# Fitting a nanobody to a cyanobacterial clan AA aspartic protease

This site on a clan AA aspartic protease from Cyanophyceae posed a mixed chemical problem. Hydrophobic side chains lay among polar amides and exposed backbone, so a binder had to cover the greasy surface while leaving the polar groups with hydrogen bond partners.

Target sequence: MIYGRLIDHKAIVPVIFRFPQQPDFSVDFAIDTGFNGYLTLPPQAVSAMNLPLYSSTPIRLADGSEALSAIHLLTIVWDDVEKVVLILASGYKPLLGTAMMEGYHLEIDFEDNGVVSLEKIQSPMS

Starting nanobody: QLQLVESGGGLVQAGGSLRLSCTASGSVYNMGWFRQGPGKEREFVAVISWSTGSTYYVDSVKGRFTISRDNAKNTLYLQMNSLKSEDTAVYYCAATKAEGRLLDRYWGKGTRVTVSS

Predicted complex (target, then binder):
Amino acid sequence: MIYGRLIDHKAIVPVIFRFPQQPDFSVDFAIDTGFNGYLTLPPQAVSAMNLPLYSSTPIRLADGSEALSAIHLLTIVWDDVEKVVLILASGYKPLLGTAMMEGYHLEIDFEDNGVVSLEKIQSPMS
Amino acid sequence: QLQLVESGGGLVQAGGSLRLSCTASGSVYNMGWFRQGPGKEREFVAVISWSTGSTYYVDSVKGRFTISRDNAKNTLYLQMNSLKSEDTAVYYCAATKAEGRLLDRYWGKGTRVTVSS
Repeated sequence: MIYGRLIDHKAIVPVIFRFPQQPDFSVDFAIDTGFNGYLTLPPQAVSAMNLPLYSSTPIRLADGSEALSAIHLLTIVWDDVEKVVLILASGYKPLLGTAMMEGYHLEIDFEDNGVVSLEKIQSPMS
Repeated sequence: QLQLVESGGGLVQAGGSLRLSCTASGSVYNMGWFRQGPGKEREFVAVISWSTGSTYYVDSVKGRFTISRDNAKNTLYLQMNSLKSEDTAVYYCAATKAEGRLLDRYWGKGTRVTVSS
């Protein structure tokens, strides 16, 4: 189960970043059910954290033009499971998308410092 | 081996200020501050690029904490203002060096900050 808090109307959950032979550390992400990917980080955070570049992907900008957006491959710990995910260097705040929540039940108490929880959806026993 | 030496931790009342310092023994690509509160995981606080001065902060400290660098002294600073009890933690200095595709990250021993009510 994953826990977070509603802070300033944002459902914040921690994501644990893992690098070889180093202590883990967490980074706070806001849940965004309108984002269908895994994770985004602002480009300045990616640069300042010196995350390794994996590849680039074309994206359509608001003016209809195309640009390349950086993709970073990162090992994280999510619900106590180590996994490798794509992080898109885009936007101005860390966002957690619906792909990260696949198979989870999301609950949010919409009040100051309200509880946010993600719990795996349990299948009925056959 | 890159050595990192932190200083400036201590006991302070809520609403007060502290300034943390961290001196690196060699060349760095970026430096940052992390913290670990009682019974919590180590968390990212702030980071600065050594060459550009570009910064990034966790939302909970924006407007209260300022990360800065002095390239001539190879020293990282964290000015912490308007301190709250939830800022109580061991604060770790961290630095990276550019080595191929994955950068090595080096950690200091930490300096304790205690914020009392």

All structures and binding outcomes here were computed predictions, not measurements. Numbering runs sequentially along each chain, without an antibody scheme.

At the start, binder R42 and F44 paired their backbones with target S26. Binder F34 lay against target F25, binder F44 and Y56 against target M49, and binder D59 formed a salt bridge with target K10. Each mutant was built on the running best, initially this design.

## CDR3 and the framework face

Predicted affinity after R to D at position 101 and R to L at position 105 decreased relative to the starting design. Binder R101 had lacked a consistent partner, while R105 had grazed target F19, Q22, F25 and M49. Leucine might seem suited to those mostly hydrophobic neighbours, but the mutant could not be placed reliably, and the pair was dropped with neither substitution singled out.

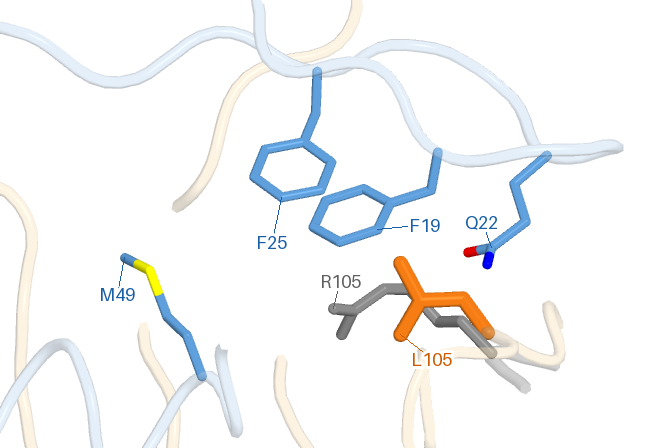
R to L at position 105, overlaid on the earlier pose, with the old side chain gray, the new one orange, and target F19, Q22, F25 and M49 blue. Only one of the repeated predictions is pictured each time, with dashes for its possible hydrogen bonds; the discussion ignores those that don't recur across predictions.

Following V to I at position 47 and R to H at position 105, the nanobody was predicted to bind more weakly. Binder V47 had rested against target A48. Isoleucine added bulk there, while histidine shortened residue 105 and largely removed its charge. No dependable complex emerged to show which mattered, and neither was kept.

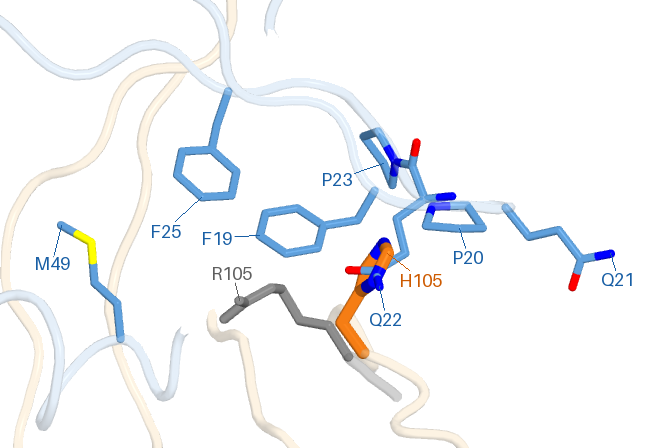
R to H at position 105, overlaid on the earlier pose near target F19, Q22, F25 and M49.

Versus the running best, R to I at position 105 alone bound worse in the prediction. Its binding geometry was uncertain, but the isolated change suggested that arginine contributed more than its light contacts implied. The starting design stayed.

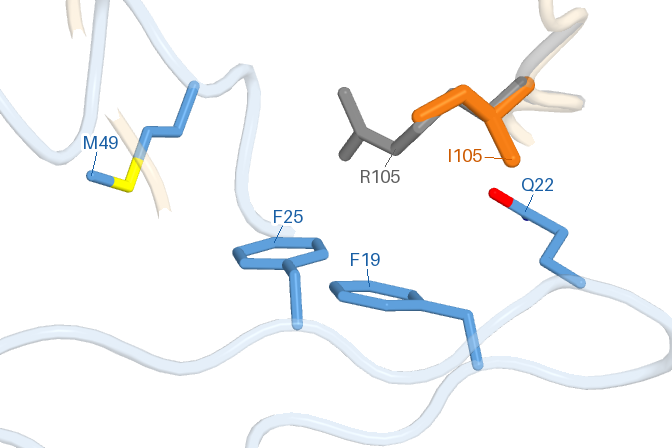
R to I at position 105, overlaid on the earlier pose beside target F19, Q22, F25 and M49.

## The loops around target A48, M49 and N50

For N to S at position 30 with A to G at position 98, the computed call was greatly improved binding, and both were carried forward. Binder S30 preserved asparagine's packing against target A48 and its hydrogen bond to that residue's backbone. Binder A98 had made no lasting contact, whereas the backbones of G98 and G100 now hydrogen bonded to target N50. Glycine may have let CDR3 turn toward the target, although the two substitutions were not tested separately.

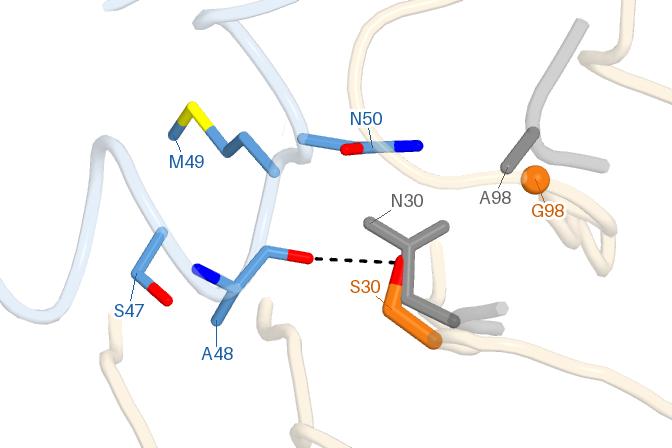
N to S at position 30 and A to G at position 98, with target S47, A48, M49 and N50.

When S to T at position 49 and L to P at position 102 were made, predicted binding went up, and both joined the running best. Binder T49 brushed target S47, where serine had had no regular contact. Binder P102 kept leucine's packing against target F19 and also reached target P52. Proline offers a hydrophobic ring and restricts the backbone, which may have helped, but the gain belonged to the pair.

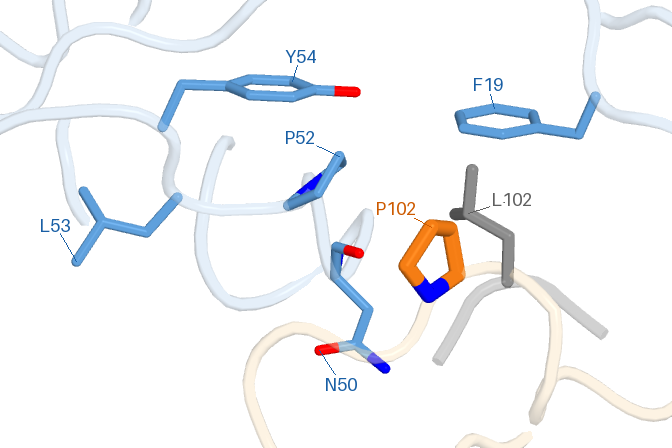
L to P at position 102, with target F19, N50 and P52.

Modelled affinity after D to G at position 104 increased greatly over the running best, and the glycine was kept. Aspartate had had no stable partner, and G104 itself only skimmed target Q22 and P23. The larger change was next door: binder L103 gained a hydrogen bond from its backbone to target Q22, plus backbone pairing and packing with target M49.

Removing the side chain probably let the loop settle closer. That apparently outweighed losing the hydrogen bond from binder Y29 to target S47, and the packing of binder R42 and T96 against target P23 and N50, respectively.

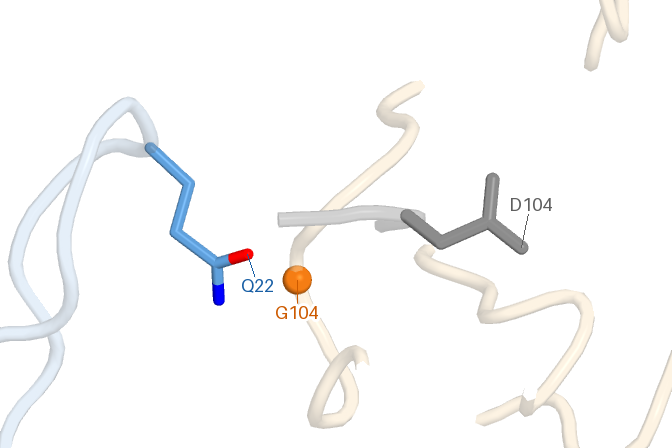
D to G at position 104 near target Q22, with the old binder overlaid on the new pose.

## The base of CDR3 and the CDR2 side

Following T to I at position 96 and G to N at position 104, the nanobody was expected to bind far more weakly. Binder T96 had lightly touched target N50, and G104 had lain by target Q22 and P23. A side chain at 104 may have disturbed the loop, but no trustworthy structure separated that from the lost hydroxyl at 96. Both were discarded.

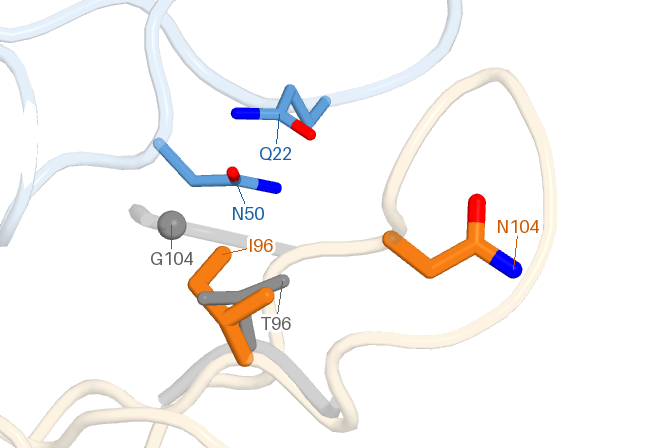
T to I at position 96 and G to N at position 104, overlaid on the earlier pose with target Q22 and N50.

Against the running best, Y to K at position 56 with T to S at position 96 was predicted to bind far worse. Binder Y56 had covered target P42 and A45, a nonpolar patch plausibly better suited to a ring than to charged lysine. Binder T96 had only grazed target N50. The mutant's placement was unresolved, leaving the blame uncertain, and neither change was retained.

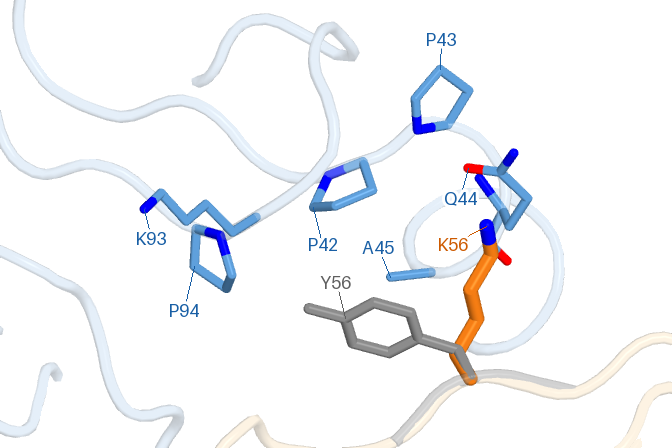
Y to K at position 56, overlaid on the earlier pose near target P42, A45 and P94.

For T to A at position 49 with P to L at position 102, the prediction was much weaker binding, so the running best stood. Binder T49 had by then been just touching target A48, while P102 lay against target F19. No reliable arrangement was found. Leucine had reached F19 earlier, so losing proline's rigidity was one possible cause, alongside the change at 49.

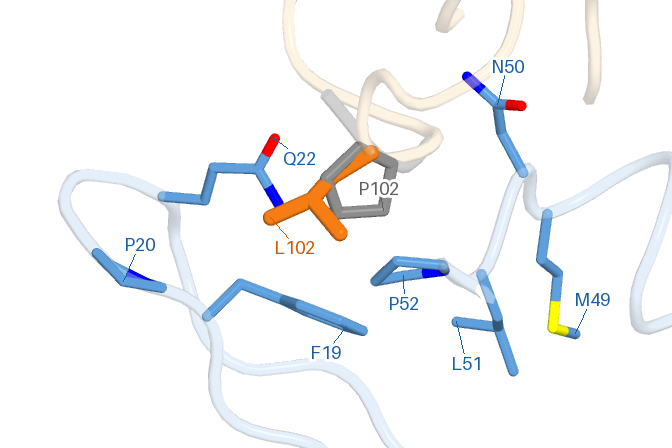
P to L at position 102, with target F19, M49, N50 and P52.

## CDR3 along target F19, Q22 and N50

With G to R at position 98, predicted binding went down, and glycine stayed. Arginine hydrogen bonded to target N50, which G98 only brushed in the running best. Binder R42 also gained packing against target P23 and F25, as did binder T96 against N50. However, the binder's L103 backbone lost its bond to target Q22, suggesting that the added contacts came at the cost of the loop's fit.

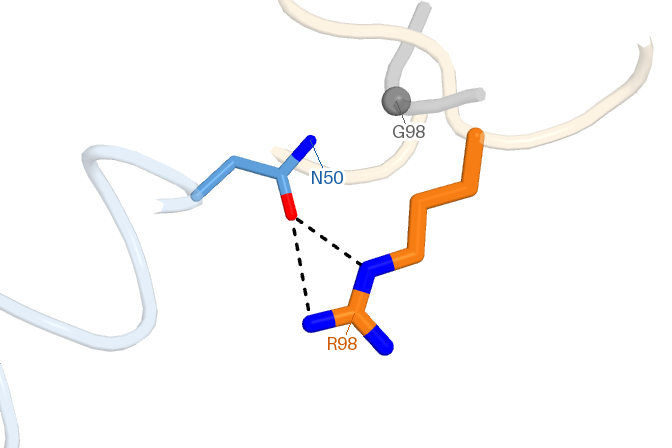
G to R at position 98, with target N50.

Computed affinity after G to S at position 104 decreased from the running best, and serine was not kept. It still grazed target Q22, but binder L103 lost its backbone pairing and packing with target M49, and the binder's R101 backbone released target N50. The earlier contacts of binder Y29, R42 and T96 returned. This partial reversal suggested that even a small side chain hindered the conformation glycine allowed.

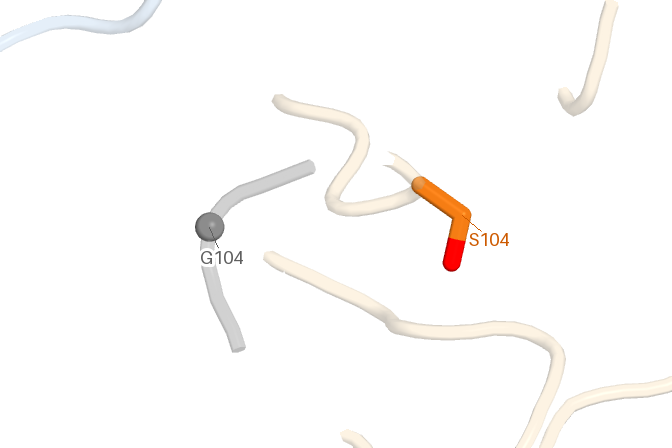
G to S at position 104, with the old binder overlaid on the new pose and no target residue near enough to draw.

Following G to Q at position 100 and L to W at position 103, modelled binding was far weaker, and the pair was rejected. Binder Q100 made a backbone hydrogen bond to target N50, where glycine's contact had become marginal. Binder W103 kept the bond to target Q22 but lost both packing and backbone pairing with target M49. Tryptophan may have been too bulky, although its effect was not isolated.

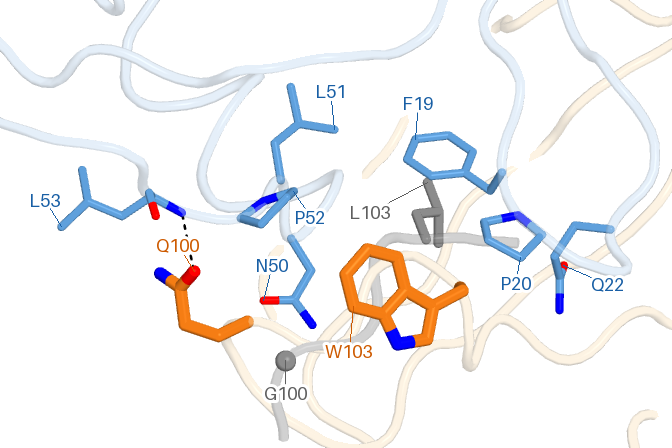
L to W at position 103 and G to Q at position 100 near target F19, Q22 and N50, with the old binder overlaid on the new pose.

Compared with the running best, P to T at position 102 with L to V at position 103 was expected to bind far worse. The original residues had engaged target F19, Q22 and M49. Both replacements branch close to the backbone and might have reshaped the loop, but no dependable pose showed this. Neither was carried forward.

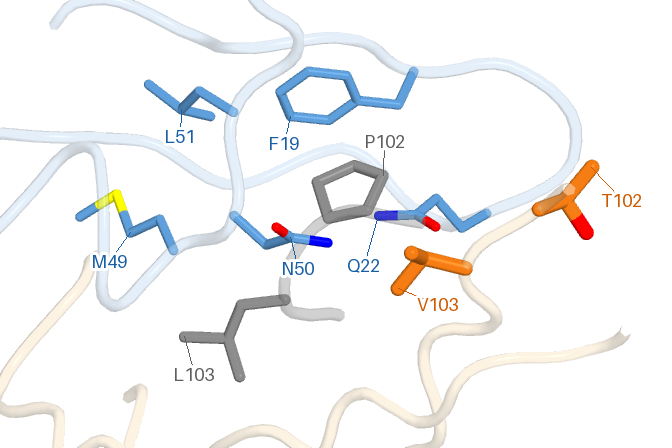
P to T at position 102 and L to V at position 103, overlaid on the earlier pose near target F19, Q22 and M49.

For R to Y at position 105, the computed verdict was sharply weakened binding, with no well-defined complex. Binder R105 had merely brushed target Q22, so its contacts did not explain the size of the loss. Arginine remained.

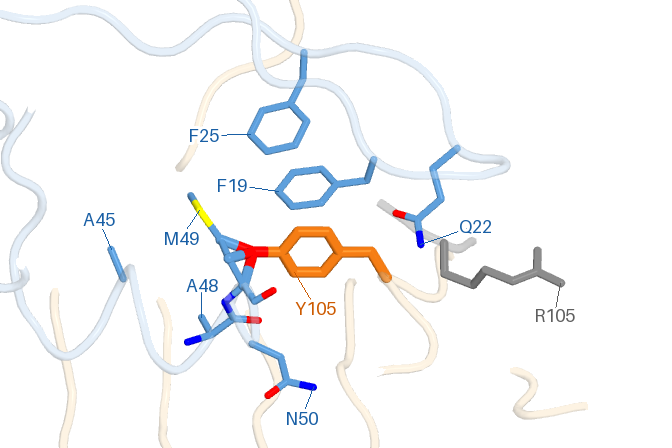
R to Y at position 105, with target F19, Q22, F25 and M49.

When P to G at position 102 and G to S at position 104 were combined, predicted binding fell steeply, and both were dropped. The mutant could not be positioned with confidence. Serine alone had cost less, which suggested a further penalty for removing proline's rigidity or the ring that met target F19.

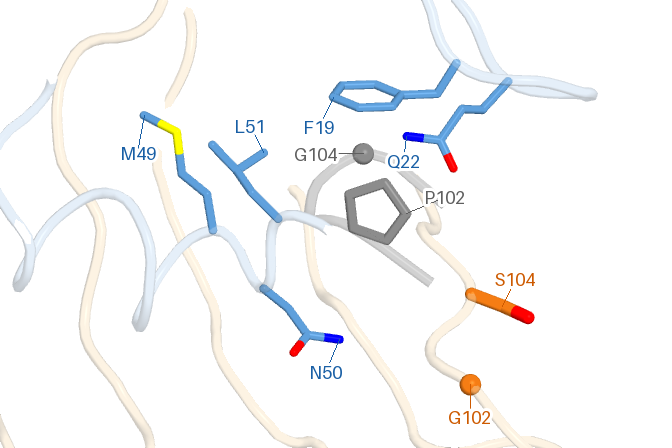
P to G at position 102 and G to S at position 104, overlaid on the earlier pose near target F19, Q22 and M49.

Predicted affinity after P to F at position 102 decreased greatly from the running best, so proline stayed. Phenylalanine lost the packing against target F19 and found no consistent replacement, though binder Y29 gained packing against target S47. Proline's compact shape and backbone constraint therefore seemed more useful than a larger hydrophobic surface.

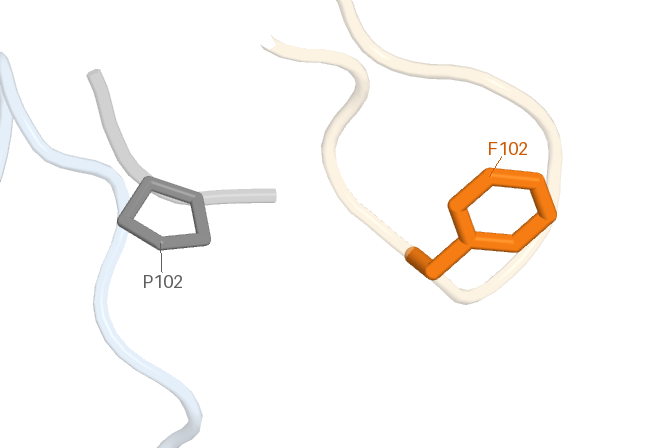
P to F at position 102, with the old binder overlaid on the new pose and no target residue near enough to draw.

Following G to H at position 98, the nanobody was modelled to bind more weakly, and histidine was not adopted. Its backbone hydrogen bonded to target N50, which glycine had only skimmed. Meanwhile binder R101 lost its backbone bond to N50, L103 its pairing with target M49, and Y29 traded its bond to the target S47 backbone for another to the same residue. As with arginine, a local gain apparently unsettled the loop further along.

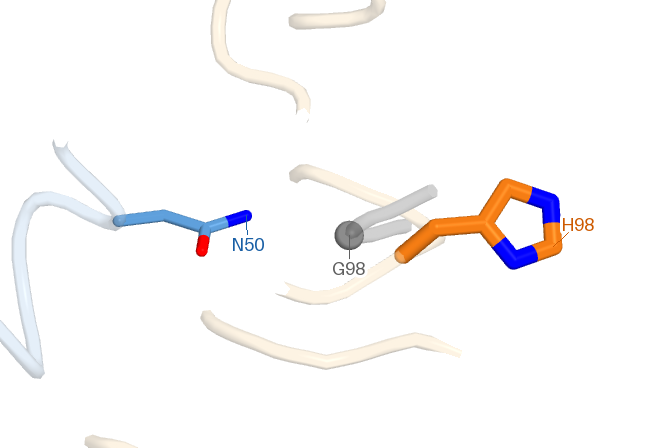
G to H at position 98, with target N50.

## The whole interface

The best design overall carried N to S at position 30, S to T at position 49, A to G at position 98, L to P at position 102 and D to G at position 104. It was predicted to bind far better than the start, with a confidently modelled interface.

Final sequence: QLQLVESGGGLVQAGGSLRLSCTASGSVYSMGWFRQGPGKEREFVAVITWSTGSTYYVDSVKGRFTISRDNAKNTLYLQMNSLKSEDTAVYYCAATKGEGRPLGRYWGKGTRVTVSS

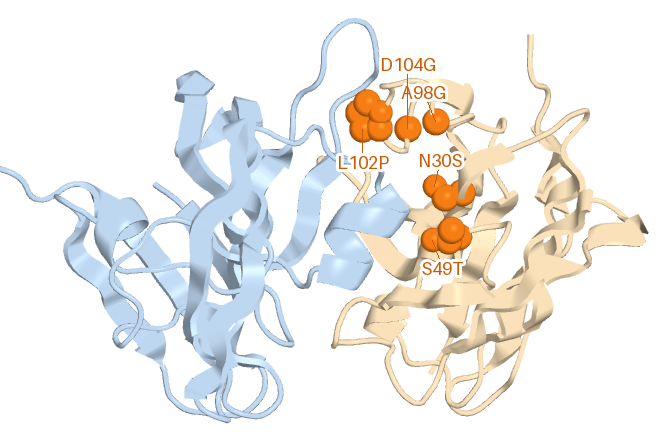
The final complex, with the target pale blue, the binder pale orange and side chains that differ from the start as orange spheres.

The predictions favored backbone hydrogen bonds surrounded by nonpolar packing. In the framework, binder R42 and F44 paired with target S26, and binder D59 bridged to target K10. The binder's aromatic F34, F44, Y56 and W107 covered target F25, M49, the P42/A45 patch and P23, respectively. In CDR1, Y29 and S30 bonded to the backbone of target S47 and A48.

In CDR3, the predictions preferred glycine at 98 and 104, proline at 102 against target F19, leucine at 103 against target M49, and arginine at 105 despite its sparse contacts. This combination presented the loop's backbone to target Q22, M49 and N50. They disfavored side chains at 98 or 104, phenylalanine at 102 and every tested replacement of R105. Replacing binder Y56 or L103 also looked risky, though only paired substitutions tested them. Extra contacts were not predicted to pay when they cost the L103 backbone a hydrogen bond.